# An antibody Fv against a UPF0102 protein

The target was the UPF0102 protein H5P28_12440 from Cerasicoccaceae. Its site comprised a helix, the loop following it, neighbouring strands and the C-terminal tail.

Target sequence: MMLEKLGLRAPSDRAGRGRFGERKAAAFLRKKGYRVLVRNWRAGHDELDLVCQEGEVLVFVEVRTRDESALVGGFHSVTEEKKTRLRRACRAYLKQLRKHPAHTRFDIVELRLGQRGDFALYHHPNVSLFNQT

Starting Fv: VH: QVQLQESGPGLVKPSQTLSLTCTVSGYYSSNLPSDNWIRQHPGKGLEWIGYILGFDITPYNPSLKSRVTISRDTSKNQFSLKLSSVTAADTAVYYCARDYNNGSYWGQGTLVTVSS VL: DVVMTQSPLSLPVTLGQPASISCRSSQSDDDFLLMFEVEWFQQRPGQSPRLLIYGNSNRASGVPDRFSGSGSGTDFTLKISRVEAEDVGVYYCYQNLRGRSTFGQGTKLEIK

In silico complex, binder last:
């Protein structure tokens, strides 16, 4: 698909959709004035889609790709198992720094796919991942 | 193998800006090093001033935040401290330090005296 | 801010004997994301500080194994198994919770 090669429409396959969503989320956040520090950070079994900076805030970003017709929104579709893995990954990232930022935040960027590969991005800043209880 | 050296004036007049540069030489492998400024008043303990994280997030000591700027020049492998509106209470030995995975490197320290 | 309280502030030790320095933080870590970890520094007379311990218990590169760190929660300890003459100096505990770094007051270790 010519539009897919130009990055104007999402690929039809799942792996391609994931890579597309992450690229588009990174570009979207940069336009909002974020600095993208790391993409696809991994250490052992811990994974983070994006690690960004907004001013003095270190921002962990989960990128979610979903069908536009889905009944459940981005953060609500994240299982408790996934949340636990995300919390562990955020801790692992911070542990490697030896010195910590004053502020951290967790965001979700949701890529919603239309039936013809068109898409929209929704940014959910400051999602409650680290709250206890 | 990594060495740090503080440089700048040892005497600063009250109300002026204290300005120090730390030059880092040598090599080490580290993800996102942090660069720190610490001071020690005569006969007293250590006081952190602030640090700059790998990309430029810069936590400062709240008591100094309104007067302090830490910056980095990666092309020269240097980082700097500016402390404005100094008084005699800012007289101290100033240290720079760079952290890495399992250690840190400190400069020798430089005495800055604030006196008329 | 987290206050780090060291005990004792003055520690005379007989050469070859063990030494133990305590550090207590004013805050306990109950935040899931918080990485409350203590570091220990040594400052020999006339020298800049040197990192001994990071992450509560990890020895920094080049630090002799007679130095050990332990602790969790709000209570942390630096131990020297056999004090040598070169160990004279001031020891500081340190924490960096949420970018608000603080040092303890220092413990002056002397040979008596």

All complexes described here were modeled, and the binding outcomes drawn from them are predictions rather than measurements. Residues are numbered sequentially along each chain, and those labelled heavy or light belong to the binder. Each variant was built on and compared with the baseline, the best design up to that point.

## The CDR-H2 edge and the light-chain face

Heavy p.Thr58Asp replaced a CDR-H2 threonine whose backbone hydrogen-bonded to target Glu56. What happened to predicted binding was that it fell sharply. The aspartate made no lasting contact, probably because its negative charge was repelled by that glutamate. The starting design remained the baseline.

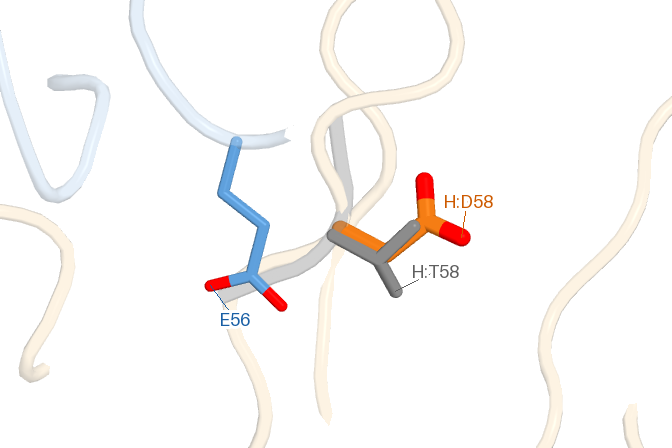
Heavy p.Thr58Asp beside target Glu56, with the old side chain gray, the new one orange and the target blue. Only one of the repeated predictions is pictured each time, with dashes for its possible hydrogen bonds; some don't hold up in repeat predictions, and the text doesn't count them.

Light p.Leu97Phe altered a CDR-L3 leucine that had no persistent contact with the target. For the modeled complex, this was an affinity-enhancing change, and it entered the baseline. The phenylalanine made no persistent contact either, but heavy Phe55 now packed against target Gln53, while light Arg98 met target Ala102 and hydrogen-bonded to target Thr104. The benefit may have been indirect, with the larger ring adjusting how the loops sat.

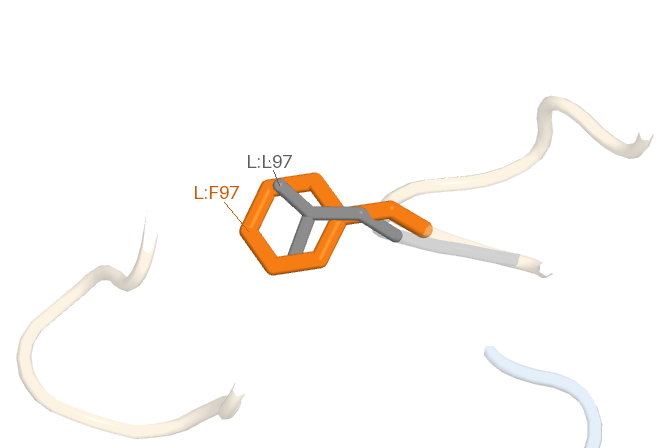
Light p.Leu97Phe, with no target residue close enough to be drawn.

Light p.Tyr54Gln exchanged a framework tyrosine that lay against target Arg98. This variant was predicted to be a weaker binder than the baseline and was dropped. Glutamine still touched that arginine, but light Arg98 lost its contacts with target Ala102 and Thr104. An aromatic ring plausibly supported the flat guanidinium group of target Arg98 better than a flexible amide side chain did.

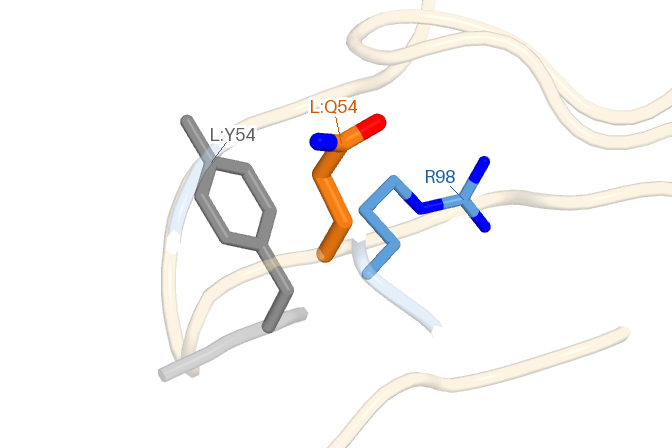
Light p.Tyr54Gln beside target Arg98.

Light p.Leu33Asp replaced a CDR-L1 leucine nestled against target Cys90, Leu94 and Phe130. Modeling suggested that the binder lost affinity, so leucine stayed. The aspartate only grazed target Arg91, and the contacts that had arrived with light Phe97 disappeared. A carboxylate is costly to remove from water, and this nonpolar patch probably offered little in return.

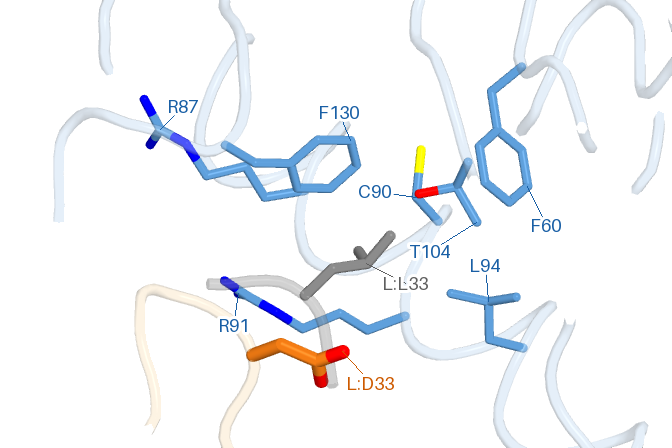
Light p.Leu33Asp among target residues including Cys90, Arg91, Leu94 and Phe130.

## The CDR3 loops

Heavy p.Gly103Ser added a small side chain to a CDR-H3 residue whose backbone hydrogen-bonded to target Arg98. Computed affinity increased relative to the baseline, and the substitution was carried forward. Serine kept the backbone bond. Nearby, heavy Tyr100 traded its own backbone bond to target Arg98 for packing and hydrogen bonding with target Gln96, and heavy Asn101 paired its backbone with that of the same glutamine. Being less flexible than glycine, serine may have favored a loop shape that reached the target helix.

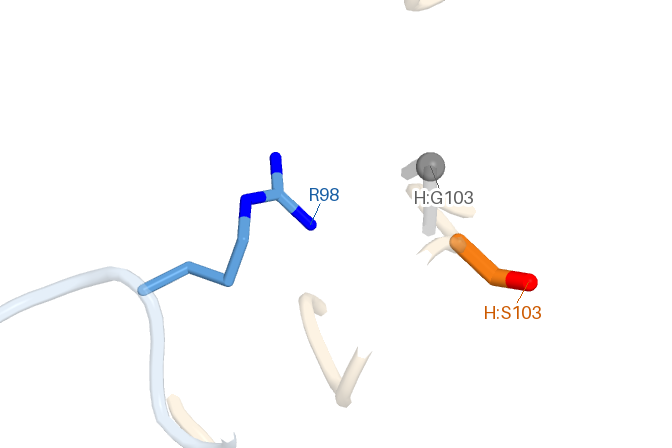
Heavy p.Gly103Ser beside target Arg98.

Light p.Arg98Lys changed the CDR-L3 arginine that touched target Ala102 and hydrogen-bonded to target Thr104. Following the substitution, the complex showed essentially unchanged predicted binding, and the baseline stood. Lysine merely brushed target His100, Pro101 and Ala102, which suggested that the arginine's particular contacts were dispensable, at least while the positive charge remained.

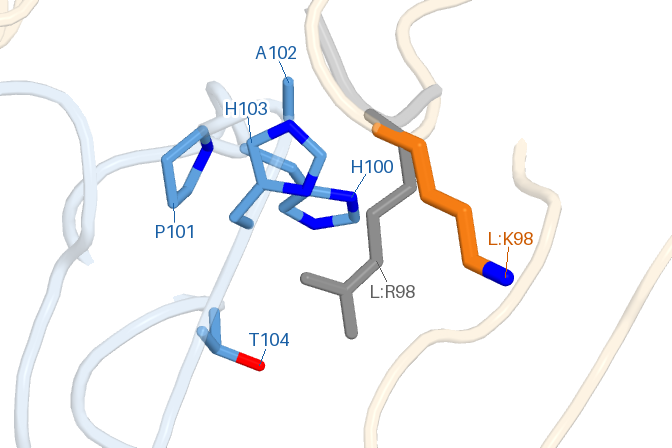
Light p.Arg98Lys near target residues His100 through Thr104.

Light p.Gly99Val replaced the adjacent glycine, which shared a backbone-to-backbone hydrogen bond with target His100. Predicted binding went down, and glycine was retained. Valine rested against target Ala102 but no longer made that bond, and new hydrogen bonds elsewhere did not compensate. Its branched side chain probably disfavored the backbone geometry that glycine allowed.

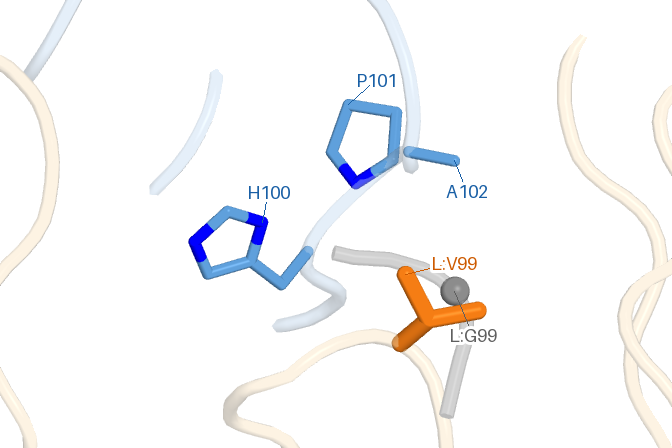
Light p.Gly99Val near target His100, Pro101 and Ala102.

Heavy p.Asp99Arg reversed the charge of a CDR-H3 aspartate that formed salt bridges with target Arg98 and Lys99. For the modeled complex, this was a strongly affinity-reducing change, and it was discarded. The variant could not be placed reliably on the target, so its contacts were unknown. The likely cause was the exchange of attraction for repulsion beside these basic residues.

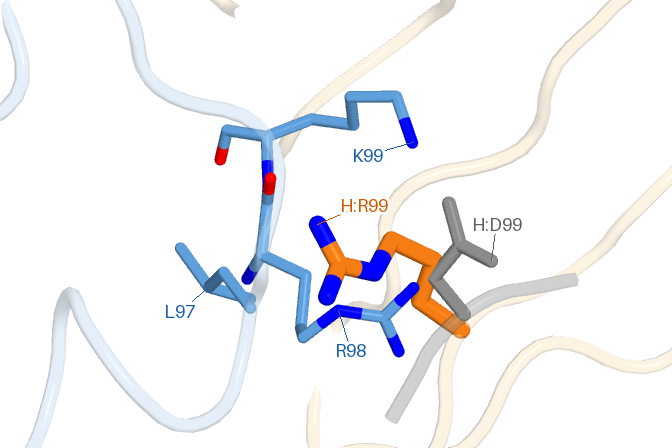
Heavy p.Asp99Arg, laid onto the earlier design's pose, with target Leu97, Arg98 and Lys99.

## The tip of CDR-H2

Heavy p.Leu53Glu replaced a leucine lying across target Lys99, His100 and Pro101. The variant was predicted to be a much weaker binder than the baseline and was not kept. Glutamate scarcely reached target Lys99, while heavy Ser34 and Tyr51 lost their hydrogen bonds to the target backbone. Despite the nearby lysine, this position appeared to need nonpolar packing more than an opposite charge.

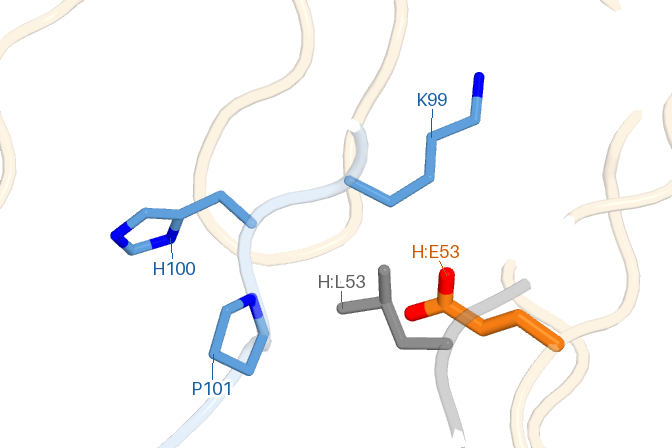
Heavy p.Leu53Glu beside target Lys99, His100 and Pro101.

Heavy p.Leu53Ile exchanged the same leucine, on the same target loop, for its isomer. Modeling suggested that the binder retained about the same affinity, and the baseline did not change. Isoleucine gave up target Lys99 but still covered His100 and Pro101, consistent with a need for hydrophobic bulk rather than one exact shape.

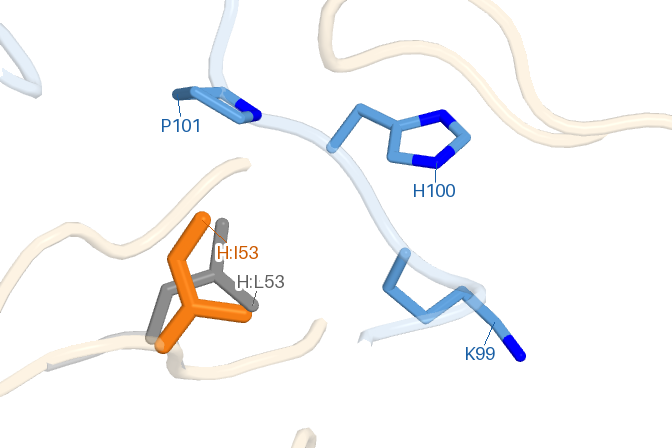
Heavy p.Leu53Ile beside target Lys99, His100 and Pro101.

Heavy p.Phe55Leu altered a residue that packed against target Arg35, Leu37 and Gln53, with a backbone hydrogen bond to the last. Computed affinity roughly matched the baseline, which kept phenylalanine. Leucine preserved the backbone bond and the packing against target Arg35 and Leu37, so the aromatic ring itself seemed to add little.

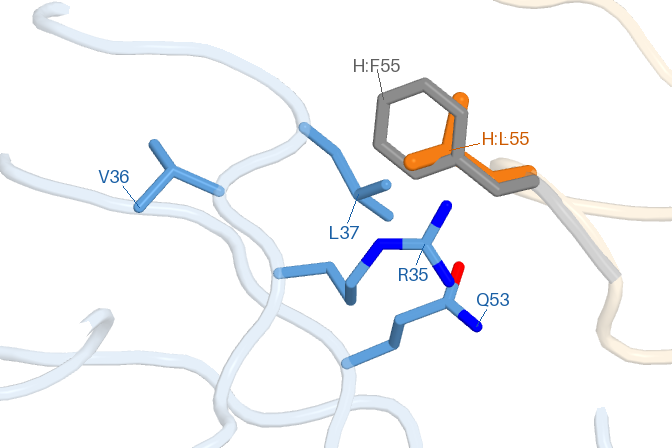
Heavy p.Phe55Leu near target Arg35, Val36, Leu37 and Gln53.

## CDR-L1 between the target helix and loop

Light p.Leu34Ile changed a leucine in contact with target Leu94 and His100. Following the substitution, predicted binding was about the same, and leucine stayed. Isoleucine touched the same residues, presumably because it offered a similar nonpolar volume.

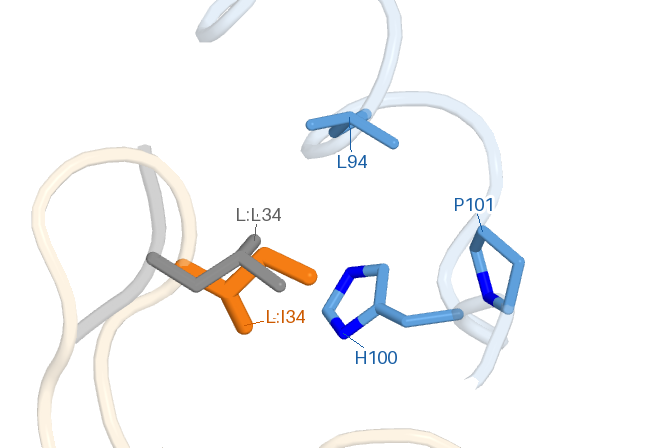
Light p.Leu34Ile near target Leu94, His100 and Pro101.

Light p.Leu34Gly removed that leucine's side chain from its place against target Leu94 and His100. Predicted binding dropped steeply, and the variant was set aside. Glycine made only a glancing contact with target Arg91. Light Met35 now packed against target Leu94 and Lys95, but heavy Tyr100 lost its hold on target Gln96. Together, the two variants suggested that this space needed filling, although the branching of the side chain mattered little.

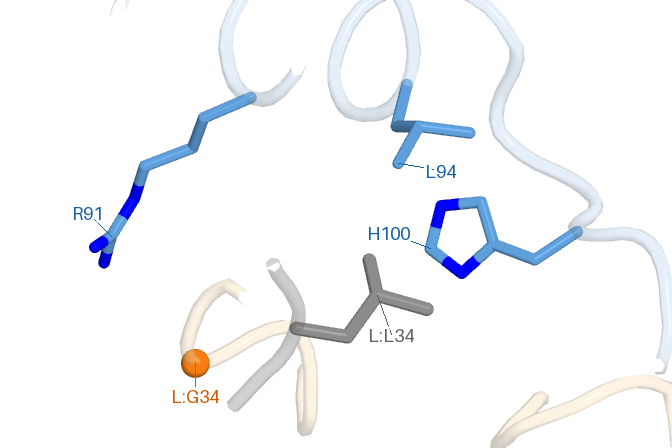
Light p.Leu34Gly near target Arg91, Leu94 and His100.

## The heavy chain around the target loop

Heavy p.Tyr51Val replaced a CDR-H2 tyrosine that lay along target Lys99 and hydrogen-bonded to the backbone of target His100. In the modeled complex, this was a strongly affinity-reducing change, so tyrosine remained. No trustworthy arrangement of the partners emerged. Valine is short and lacks a hydroxyl, so it probably could not reproduce either interaction.

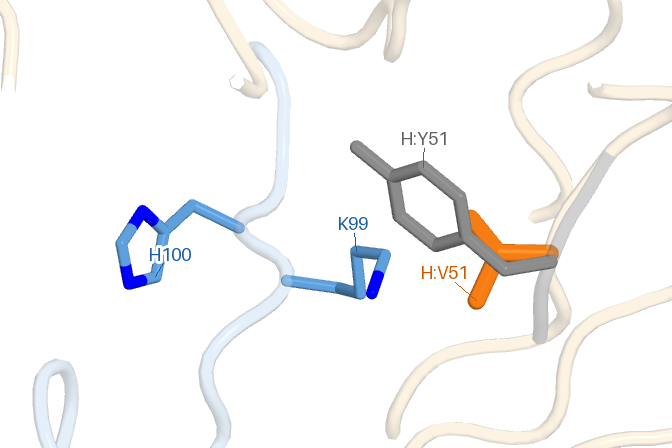
Heavy p.Tyr51Val, laid onto the earlier design's pose, with target Lys99 and His100.

Heavy p.Asn102Asp introduced a charge at a CDR-H3 position with no lasting target contact. This variant was predicted to be a far weaker binder than the baseline and was rejected. Aspartate only skimmed target Arg98. Heavy Tyr100 lost its hydrogen bond to target Gln96 and regained its backbone bond to target Arg98, while heavy Ser34 and Asn36 also lost contacts. The loop may have rearranged, but the contacts did not fully explain so large an effect.

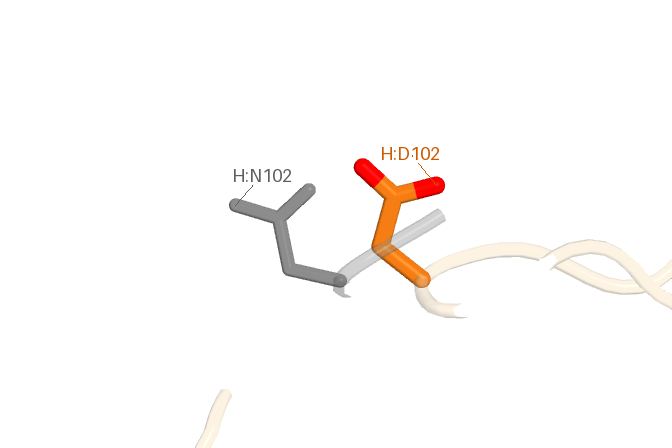
Heavy p.Asn102Asp, with no target residue close enough to be drawn.

## The whole interface

The best design was light p.Leu97Phe/heavy p.Gly103Ser. It was predicted to bind far better than the starting Fv, and its interface was modeled with confidence.

Final Fv: VH: QVQLQESGPGLVKPSQTLSLTCTVSGYYSSNLPSDNWIRQHPGKGLEWIGYILGFDITPYNPSLKSRVTISRDTSKNQFSLKLSSVTAADTAVYYCARDYNNSSYWGQGTLVTVSS VL: DVVMTQSPLSLPVTLGQPASISCRSSQSDDDFLLMFEVEWFQQRPGQSPRLLIYGNSNRASGVPDRFSGSGSGTDFTLKISRVEAEDVGVYYCYQNFRGRSTFGQGTKLEIK

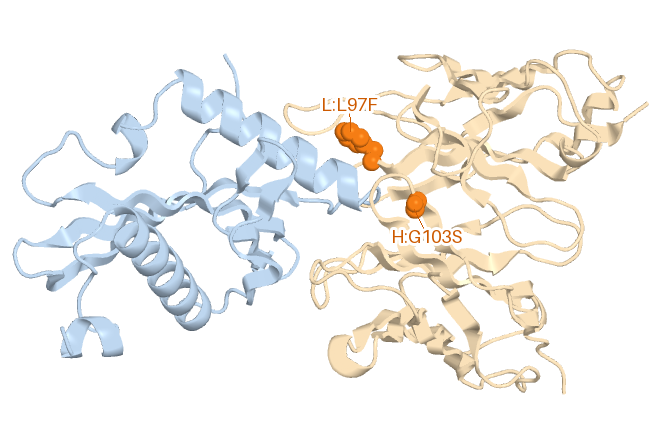
The final complex, with the target pale blue, the binder pale orange and the side chains that differ from the start as orange spheres.

The predictions favored a binder that enclosed the target loop from Arg98 to Pro101. This called for an acidic residue at heavy 99, tyrosines at heavy 51 and light 54, a branched nonpolar side chain at heavy 53, and glycine at light 99. Along the target helix, they favored leucine at light 33 and leucine or isoleucine at light 34. Phenylalanine at light 97 and serine at heavy 103 appeared to help through other residues' contacts, while heavy 55 and light 98 tolerated conservative substitutions.

The predictions argued against reversing the charge at heavy 99 or shrinking the side chains at heavy 51 and light 34. They also disfavored new acidic residues at heavy 53, 58 and 102 and light 33. Although the site was rich in arginine and lysine, added negative charge lowered predicted binding wherever it was tried.